# Nanobody mutations against a DinB family protein

A methionine in a loop of the target, a DinB family protein from Halalkalibacter oceani, offered both a nonpolar side chain and a hydrogen-bonding backbone to the starting nanobody's CDR2. CDR1 met an arginine in another loop, while CDR3 reached a helical surface bearing histidines and hydrophobic residues. All structures and binding effects here were computed rather than measured, and they may be mistaken.

Target sequence: MALVPFSYARKAILQVVTSIDEDKLDFVPAGFANSIRWNVGHLLVIADRNLRHAANYQPVVPDHYTSFFDMGTAPAQWTDEPPSTADLIKYAEAQLEAVERISANGCDLPLAKTFNLRGTTFTTLSDLLGFLSYHEGLHLGACKLIKKNAGA

Starting nanobody: QVQLVESGGGLVQAGGSLRLSCAVSGRTLDIGFMGWFRQAPGKEREFVATIAWEVGNALYADSVKGRFTISRDTAKNMVFLQMNSLKIEDTALYYCAVGFDPFPLYLFSAEEYDYWGQGTQVTVSS

Predicted complex (target, then binder):
């Protein structure tokens, strides 16, 4: 079921966040545009946006997170204090719980609103969770590389 | 197949302005990011600016922040670089680039961009 890879990936990235010193969450290695904090926030923003296509999904991520974590943002250009680590963990767990709730009767359910993303049509919750699990994996890989560059 | 054509380069006095344009043809759906890079003689190609195609957010190299502005026209499949307060150090061949990965890991790195233009020369004189 598509819920299992999504849940696994979300828990894996939270393990990276909790295993690293707080002062290293904002480290940006040479050649990188972003930090571990940015990658976690980005997962939340993209998932919340895309999950709005699912039936009965209630968004859990504060709207202002987009100014910090949307595509084409970066820590170096933040003008306000970013969301705290505690808040990021809170919303990451709340979002996983919301996904579990809408998946309670299986993942082959049709989306409330089908959509096309980059030539791929998404019609079921399973399609969407498969994409979000792929996206989680990309940013988990980024976090691992940043962690290695930070010496943690 | 994707092709990128830059224009708007030239000779300008220090403190002046130029506007570069880049037209994208061929595959124009699924653009993730478009960016500008530059290469001065004897130096490595360096990142200048990038724009997230769908949402319009922009990122800049520190050396150009506050002076350069990247923008796009999604209806015309064009990206622009407005260069103000030009310095002699801005003299370079400026390349337009497109990346189709919507979630690139290293936006400031040339490897994240799939297709490149031929470049347009910008020369800043004293």
């Amino acid at each position: 079921m598509a819920l299992v890879p999504f849940s696994y990936a979300r828990k894996a990235i939270l393990q990276v966040v909790t295993s690293i010193d707080e002062d290293k969450l904002d480290f940006v290695p040479a050649g990188f545009a972003n930090s571990i904090r940015w990658n976690v926030g980005h997962l939340l923003v993209i998932a919340d946006r895309n999950l709005r296509h699912a039936a009965n999904y209630q968004p859990v991520v504060p709207d202002h997170y987009t100014s910090f974590f949307d595509m084409g943002t970066a820590p170096a250009q933040w003008t306000d204090e970013p969301p705290s680590t505690a808040d990021l963990i809170k919303y990451a767990e709340a979002q996983l719980e919301a996904v579990e709730r809408i998946s309670a009767n299986g993942c082959d359910l049709p989306l409330a609103k089908t959509f096309n993303l980059r030539g791929t049509t998404f019609t079921t919750l399973s399609d969407l969770l498969g994409f979000l699990s792929y996206h989680e994996g990309l940013h988990l890989g980024a976090c691992k590389l940043i962690k290695k560059n930070a010496g943690a | 197949q994707v092709q990128l054509v830059e224009s708007g380069g030239g000779l300008v006095q220090a403190g002046g302005s130029l506007r570069l344009s880049c037209a994208v043809s061929g595959r124009t759906l699924d653009i993730g990011f478009m960016g500008w890079f530059r290469q001065a003689p004897g130096k490595e190609r360096e990142f200048v600016a990038t724009i997230a195609w769908e949402v319009g957010n922009a990122l800049y190299a520190d050396s150009v922040k506050g002076r350069f502005t990247i923008s796009r026209d999604t209806a015309k499949n064009m990206v622009f670089l407005q260069m103000n307060s030009l310095k002699i150090e801005d003299t370079a061949l400026y390349y337009c680039a497109v990346g189709f990965d919507p979630f690139p890991l290293y936006l400031f790195s040339a490897e994240e961009y799939d297709y490149w233009g031929q470049g347009t020369q910008v020369t800043v004189s004293s």

Numbering is sequential along each chain, not by an antibody scheme. Target residues are identified as such, and all others belong to the nanobody. Each variant was made from the running best and compared with it.

1. A52Q and L105Y changed Ala52 in CDR2, which rested against target Met71, and Leu105 in CDR3, which touched target Ala142. The variant ranked far worse than the starting design and could not be placed reliably on the target. Both replacements were larger, so crowding at either site was a possible cause.

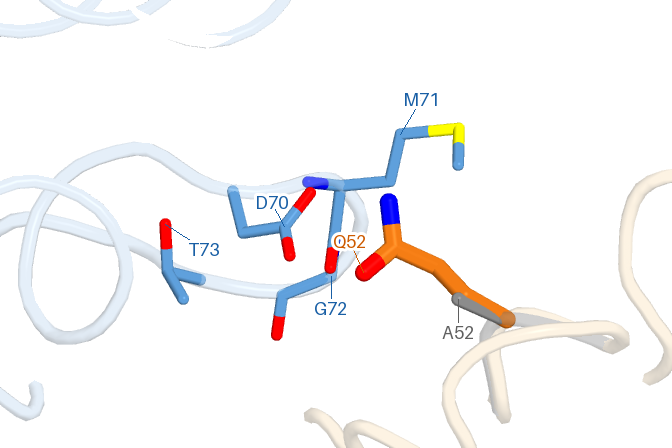
A52Q laid onto the earlier pose near target Asp70, Met71, Gly72 and Thr73, with the old side chain gray, the new one orange and target residues blue. Throughout, dashed lines are the polar contacts of just the one model drawn; the discussion ignores those that don't recur across predictions.

2. A58I and Y106V altered Ala58 in CDR2, which only grazed target Gly72 and Gln77, and Tyr106 in CDR3, which lay against target Phe32. The pair came out far behind in the prediction, with no dependable binding geometry. Losing an aromatic contact or adding bulk beside the target loop could each have been responsible.

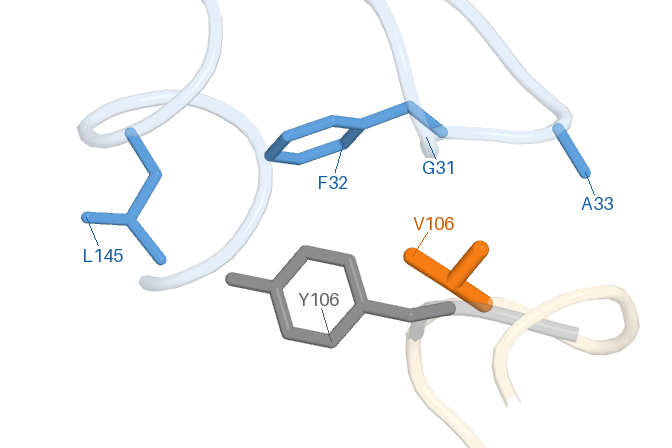
Y106V superimposed on the earlier pose, with target Gly31, Phe32, Ala33 and Leu145.

3. F33N and V55N replaced Phe33 in CDR1, which contacted target Gly72, and Val55 in CDR2, which contacted target Met71. Predicted binding was about the same, and neither mutation was kept. Asn55 hydrogen-bonded to target Asp70 and the backbone of target Met71, but Asn33 found no lasting partner and Ala52 lost its contact with that methionine. The polar gains may have offset the lost packing.

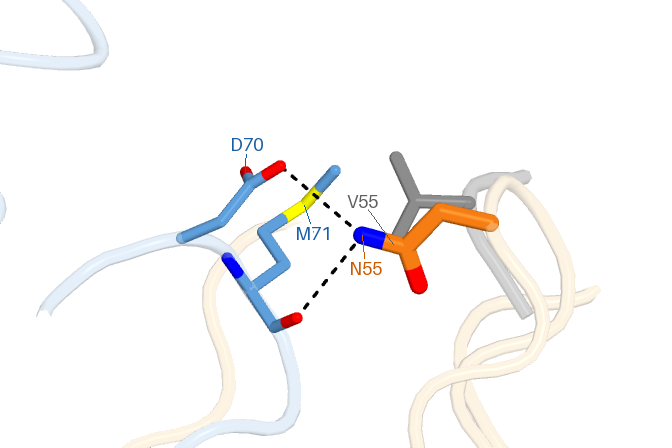
V55N beside target Asp70 and Met71.

4. D30E lengthened Asp30 in CDR1, which met target Arg118 through packing and a backbone hydrogen bond, while L105D replaced the leucine against target Ala142. Together they were predicted to destabilize the complex severely, and the nanobody's placement became uncertain. A carboxylate on a nonpolar patch seemed the likelier problem, since shedding its water is costly, but L105D was not tested alone.

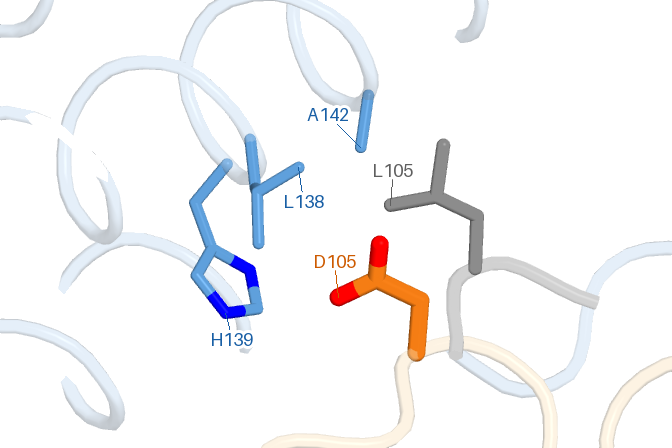
L105D with target Leu138, His139 and Ala142.

5. N57W exchanged Asn57 in CDR2, which hydrogen-bonded to the backbone of target Met71 and sat against target Gly72. This variant was predicted to bind far more weakly, and no reliable arrangement of the complex emerged. The indole probably could neither fit so close to the loop nor reproduce the small amide's hydrogen bond.

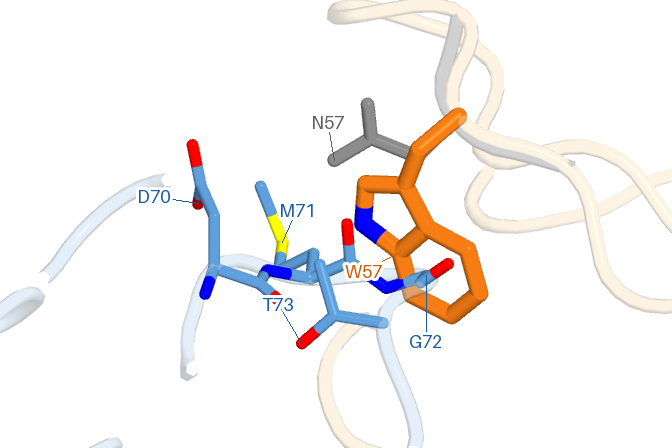
N57W overlaid on the earlier pose beside target Asp70, Met71, Gly72 and Thr73.

6. D30Y and F103I changed the aspartate beside target Arg118 and Phe103 in CDR3, which nestled against target Phe131, His135 and Leu138. The variant ranked worse. Tyr30 preserved the interactions with target Arg118 and added target Gly119, whereas Ile103 no longer reached target Phe131. That pattern suggested a cost for removing the ring at 103, although Tyr30 may have contributed.

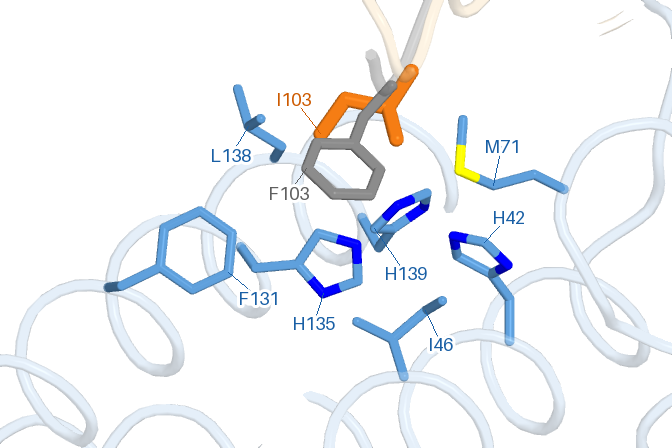
F103I among target His42, Ile46, Met71, Phe131, His135, Leu138 and His139.

7. V55T and Y106F modified the valine touching target Met71 and the tyrosine touching target Phe32. The pair came out ahead in the prediction and became the running best. Thr55 hydrogen-bonded to the backbone of target Met71 and Phe106 stayed against target Phe32, though Phe103 lost contact with target Leu138. Threonine offers a hydroxyl within a valine-like shape, which plausibly suited the loop, but the gain could not be assigned to either mutation.

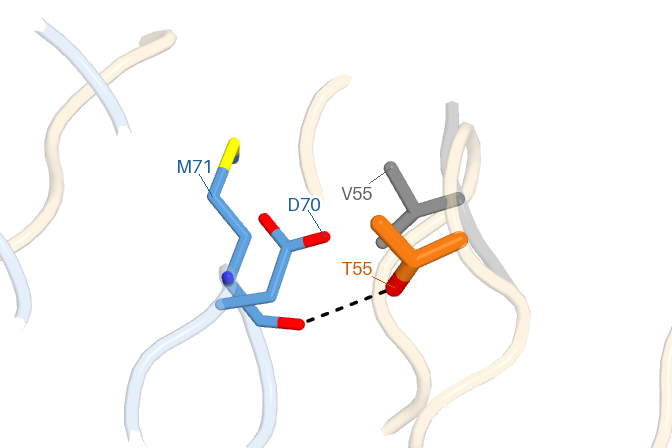
V55T next to target Asp70 and Met71.

8. A52G removed the methyl group with which Ala52 touched target Met71. Predicted binding became much weaker, and the nanobody had no well-defined position on the target. The methyl may have filled a small space against the methionine, or glycine may have made CDR2 too flexible.

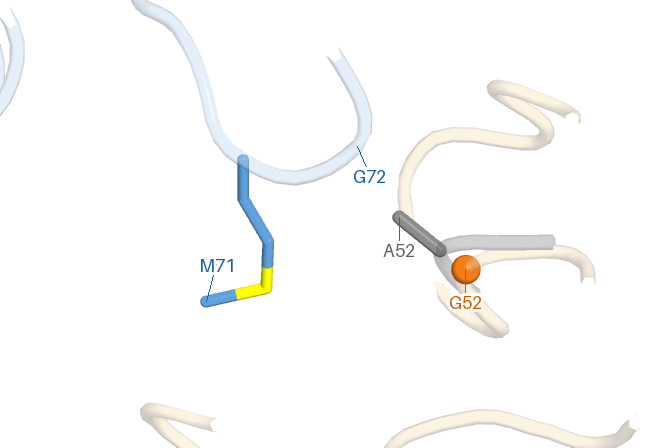
A52G with target Met71 and Gly72.

9. F108Y added a hydroxyl to Phe108 in CDR3, whose ring lay against target Phe32 and Ala33 in the running best. The ranking was essentially unchanged, so Phe108 stayed. Tyr108 touched the same residues, suggesting that the ring supplied the contact and the hydroxyl added little.

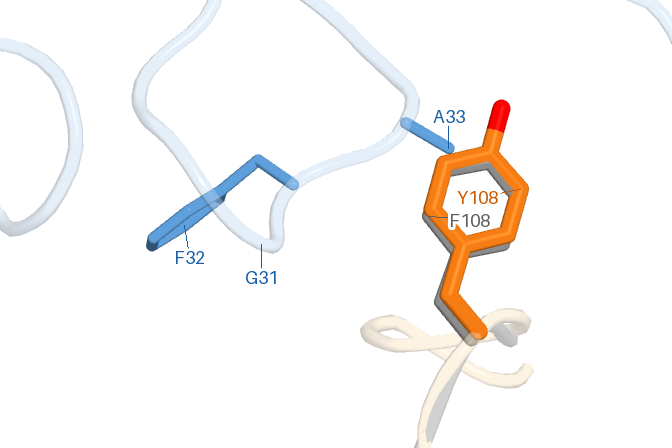
F108Y near target Gly31, Phe32 and Ala33.

10. N57R and L59R replaced the asparagine bonded to the backbone of target Met71 and its CDR2 neighbor Leu59, which lay across target Gly72, Thr73, Ala74 and Gln77. The variant fell far behind in the prediction, and its contacts could not be established. Long, charged side chains were probably hard to accommodate where compact, neutral ones had fitted the loop.

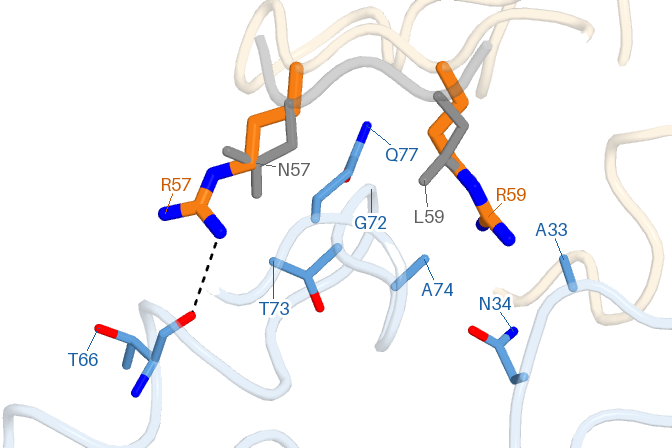
N57R and L59R with target Ala33, Asn34, Thr66, Gly72, Thr73, Ala74 and Gln77.

11. T55I and L59Y changed the threonine bonded to the backbone of target Met71 and the leucine covering target Gly72, Thr73, Ala74 and Gln77. A large destabilization of the complex was predicted, with no trustworthy binding mode. Isoleucine lacks threonine's hydroxyl, but the similarly nonpolar valine had been tolerated at 55, so the extra bulk at either position was also suspect.

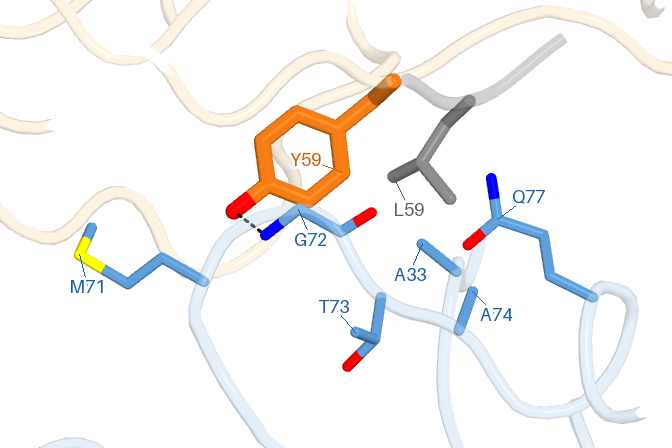
L59Y beside target Ala33, Met71, Gly72, Thr73, Ala74 and Gln77.

12. F103W enlarged Phe103, which at this stage contacted target Ile46, Phe131 and His135. The variant was predicted to bind more tightly and became the running best. Trp103 hydrogen-bonded to target His42 and His135 and pressed against both, as well as target Phe131, Leu138 and His139. Elsewhere, Phe33 lost a contact with target Met71. The indole likely suited this partly polar pocket because it combines a broad aromatic face with a hydrogen-bond donor.

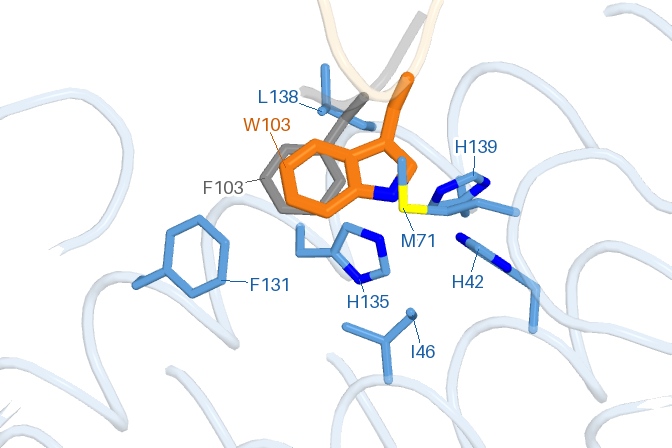
F103W among target His42, Ile46, Met71, Phe131, His135, Leu138 and His139.

13. N57V removed the amide bonded to the backbone of target Met71, and F106Y restored tyrosine at the contact with target Phe32. This combination ranked far worse and left the binding orientation unresolved. Because Tyr106 had been compatible with the starting interface, the loss of the Asn57 hydrogen bond was the more likely explanation.

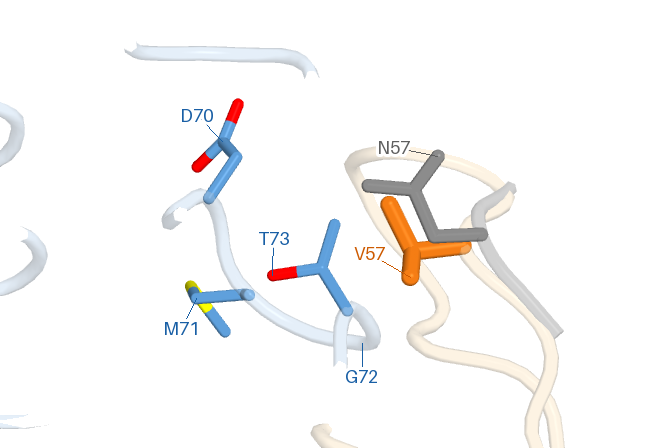
N57V laid onto the earlier pose, with target Asp70, Met71, Gly72 and Thr73.

14. P102M replaced Pro102 in CDR3, which leaned against target Arg118. It came out level in the prediction, leaving the running best unchanged. Met102 retained that contact and also reached target Leu117. The added packing may have been balanced by the loss of proline's rigidity.

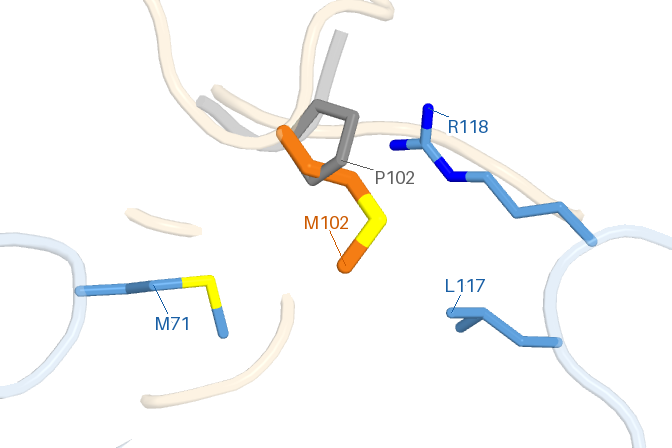
P102M with target Met71, Leu117 and Arg118.

15. R27Q and N57D changed Arg27 in CDR1, which had no persistent contact with the target, and Asn57 at target Met71 and Gly72. Much weaker binding was predicted, and the complex had no dependable geometry. Aspartate resembles asparagine in shape but cannot normally donate a side-chain hydrogen bond to a backbone carbonyl. This suggested that size alone was insufficient at 57, although an effect of R27Q could not be excluded.

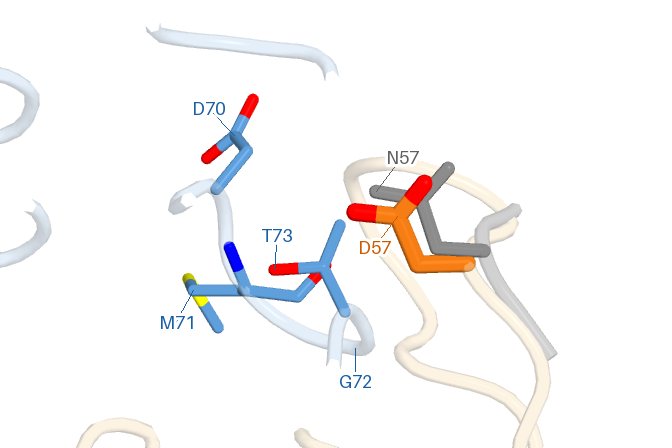
N57D superimposed on the earlier pose near target Asp70, Met71, Gly72 and Thr73.

16. F100R and P102M altered Phe100 in CDR3, which made a backbone hydrogen bond to target Arg118, and the proline resting on the same arginine. The pair was predicted to stabilize the complex and became the running best. Arg100 kept the backbone bond and Met102 touched target Met71, Leu117 and Arg118, while Asp30 lost its own backbone bond to target Arg118. Since P102M alone had been neutral, the gain appeared to require Arg100, either by itself or by helping Met102 reach the target methionine.

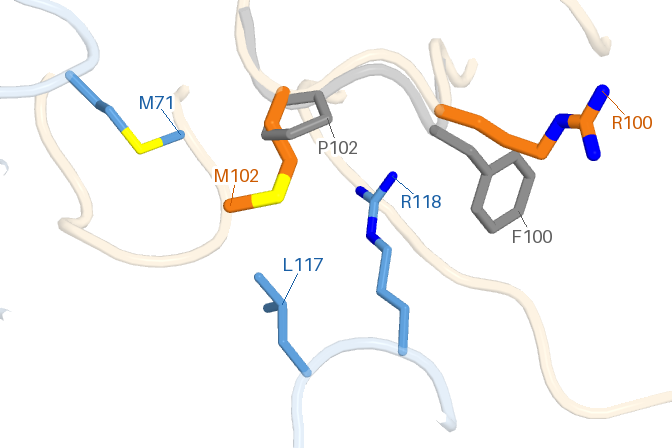
F100R and P102M beside target Met71, Leu117 and Arg118.

17. A52P and L59N replaced the alanine against target Met71 and the leucine spanning target Gly72, Thr73, Ala74 and Gln77. The variant ranked far worse. Pro52 contacted target Met71 and Gly72, but Asn59 traded the leucine's broad packing for a hydrogen bond to the backbone of target Gly72, and Phe33 lost touch with that glycine. The reduced packing, or a CDR2 backbone strained by proline, could have explained the drop.

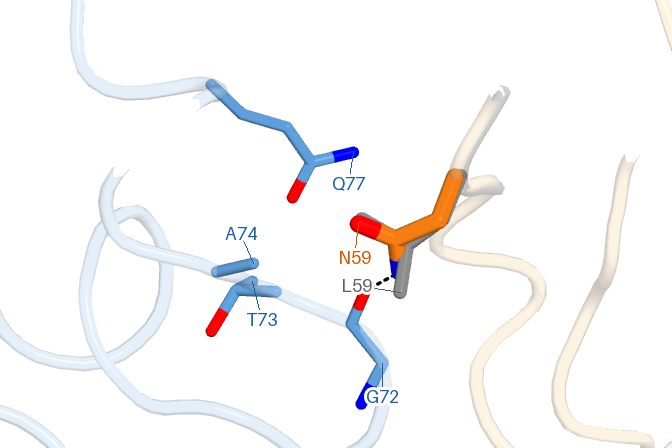
L59N with target Gly72, Thr73, Ala74 and Gln77.

18. G99H and D101E changed Gly99 and Asp101 in CDR3, neither of which touched the target consistently. The prediction showed no clear difference, and the mutations were not carried forward. His99 found no regular partner and Glu101 merely brushed target Arg118. Phe108 gained contact with target Phe32 while Met102 lost target Met71, shifts that may have cancelled out.

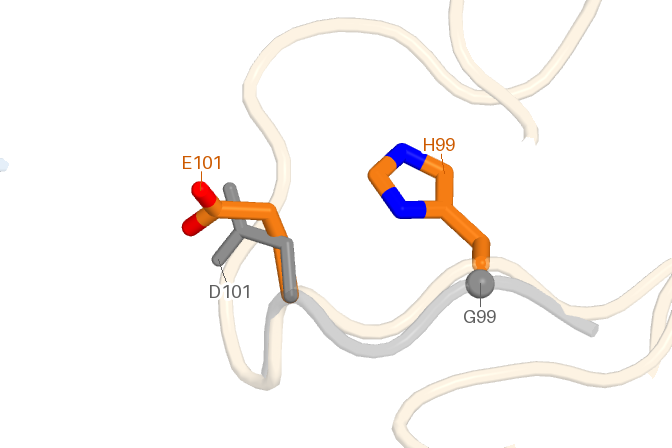
G99H and D101E, with no target residue near enough to be drawn.

The best design overall was variant 16, which carried V55T, F100R, P102M, F103W and Y106F. It ranked far better than the starting nanobody, and its interface was predicted with confidence.

Final nanobody: QVQLVESGGGLVQAGGSLRLSCAVSGRTLDIGFMGWFRQAPGKEREFVATIAWETGNALYADSVKGRFTISRDTAKNMVFLQMNSLKIEDTALYYCAVGRDMWPLFLFSAEEYDYWGQGTQVTVSS

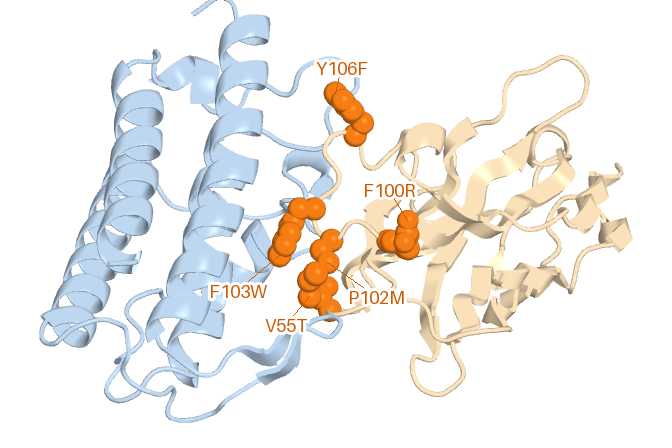
The whole final complex, with the target pale blue, the nanobody pale orange and the side chains that differ from the start as orange spheres.

Along the target's stretch from Met71 to Gln77, the predictions favored a compact, closely fitted CDR2: a methyl group at Ala52, a neutral amide at Asn57 and an aliphatic side chain at Leu59. Every variant that changed one of these ranked far worse, although only A52G and N57W were tested singly. A small hydrogen-bonding residue fitted position 55, where threonine was favored together with Phe106.

In CDR3, the clearest preference was for tryptophan at 103, where it could both pack and hydrogen-bond among the target's histidines. Arg100 and Met102 were favored as a pair near target Arg118. The best design also kept nonpolar Leu105 against target Ala142 and aromatic rings at 106 and 108 against target Phe32 and Ala33, with phenylalanine and tyrosine about equal at 108. The predictions argued against replacing Asn57 or putting glycine at 52. On the less direct evidence of paired mutations, they also disfavored bulky or polar replacements at 59 and 105, and the loss of a ring at 103 or 106.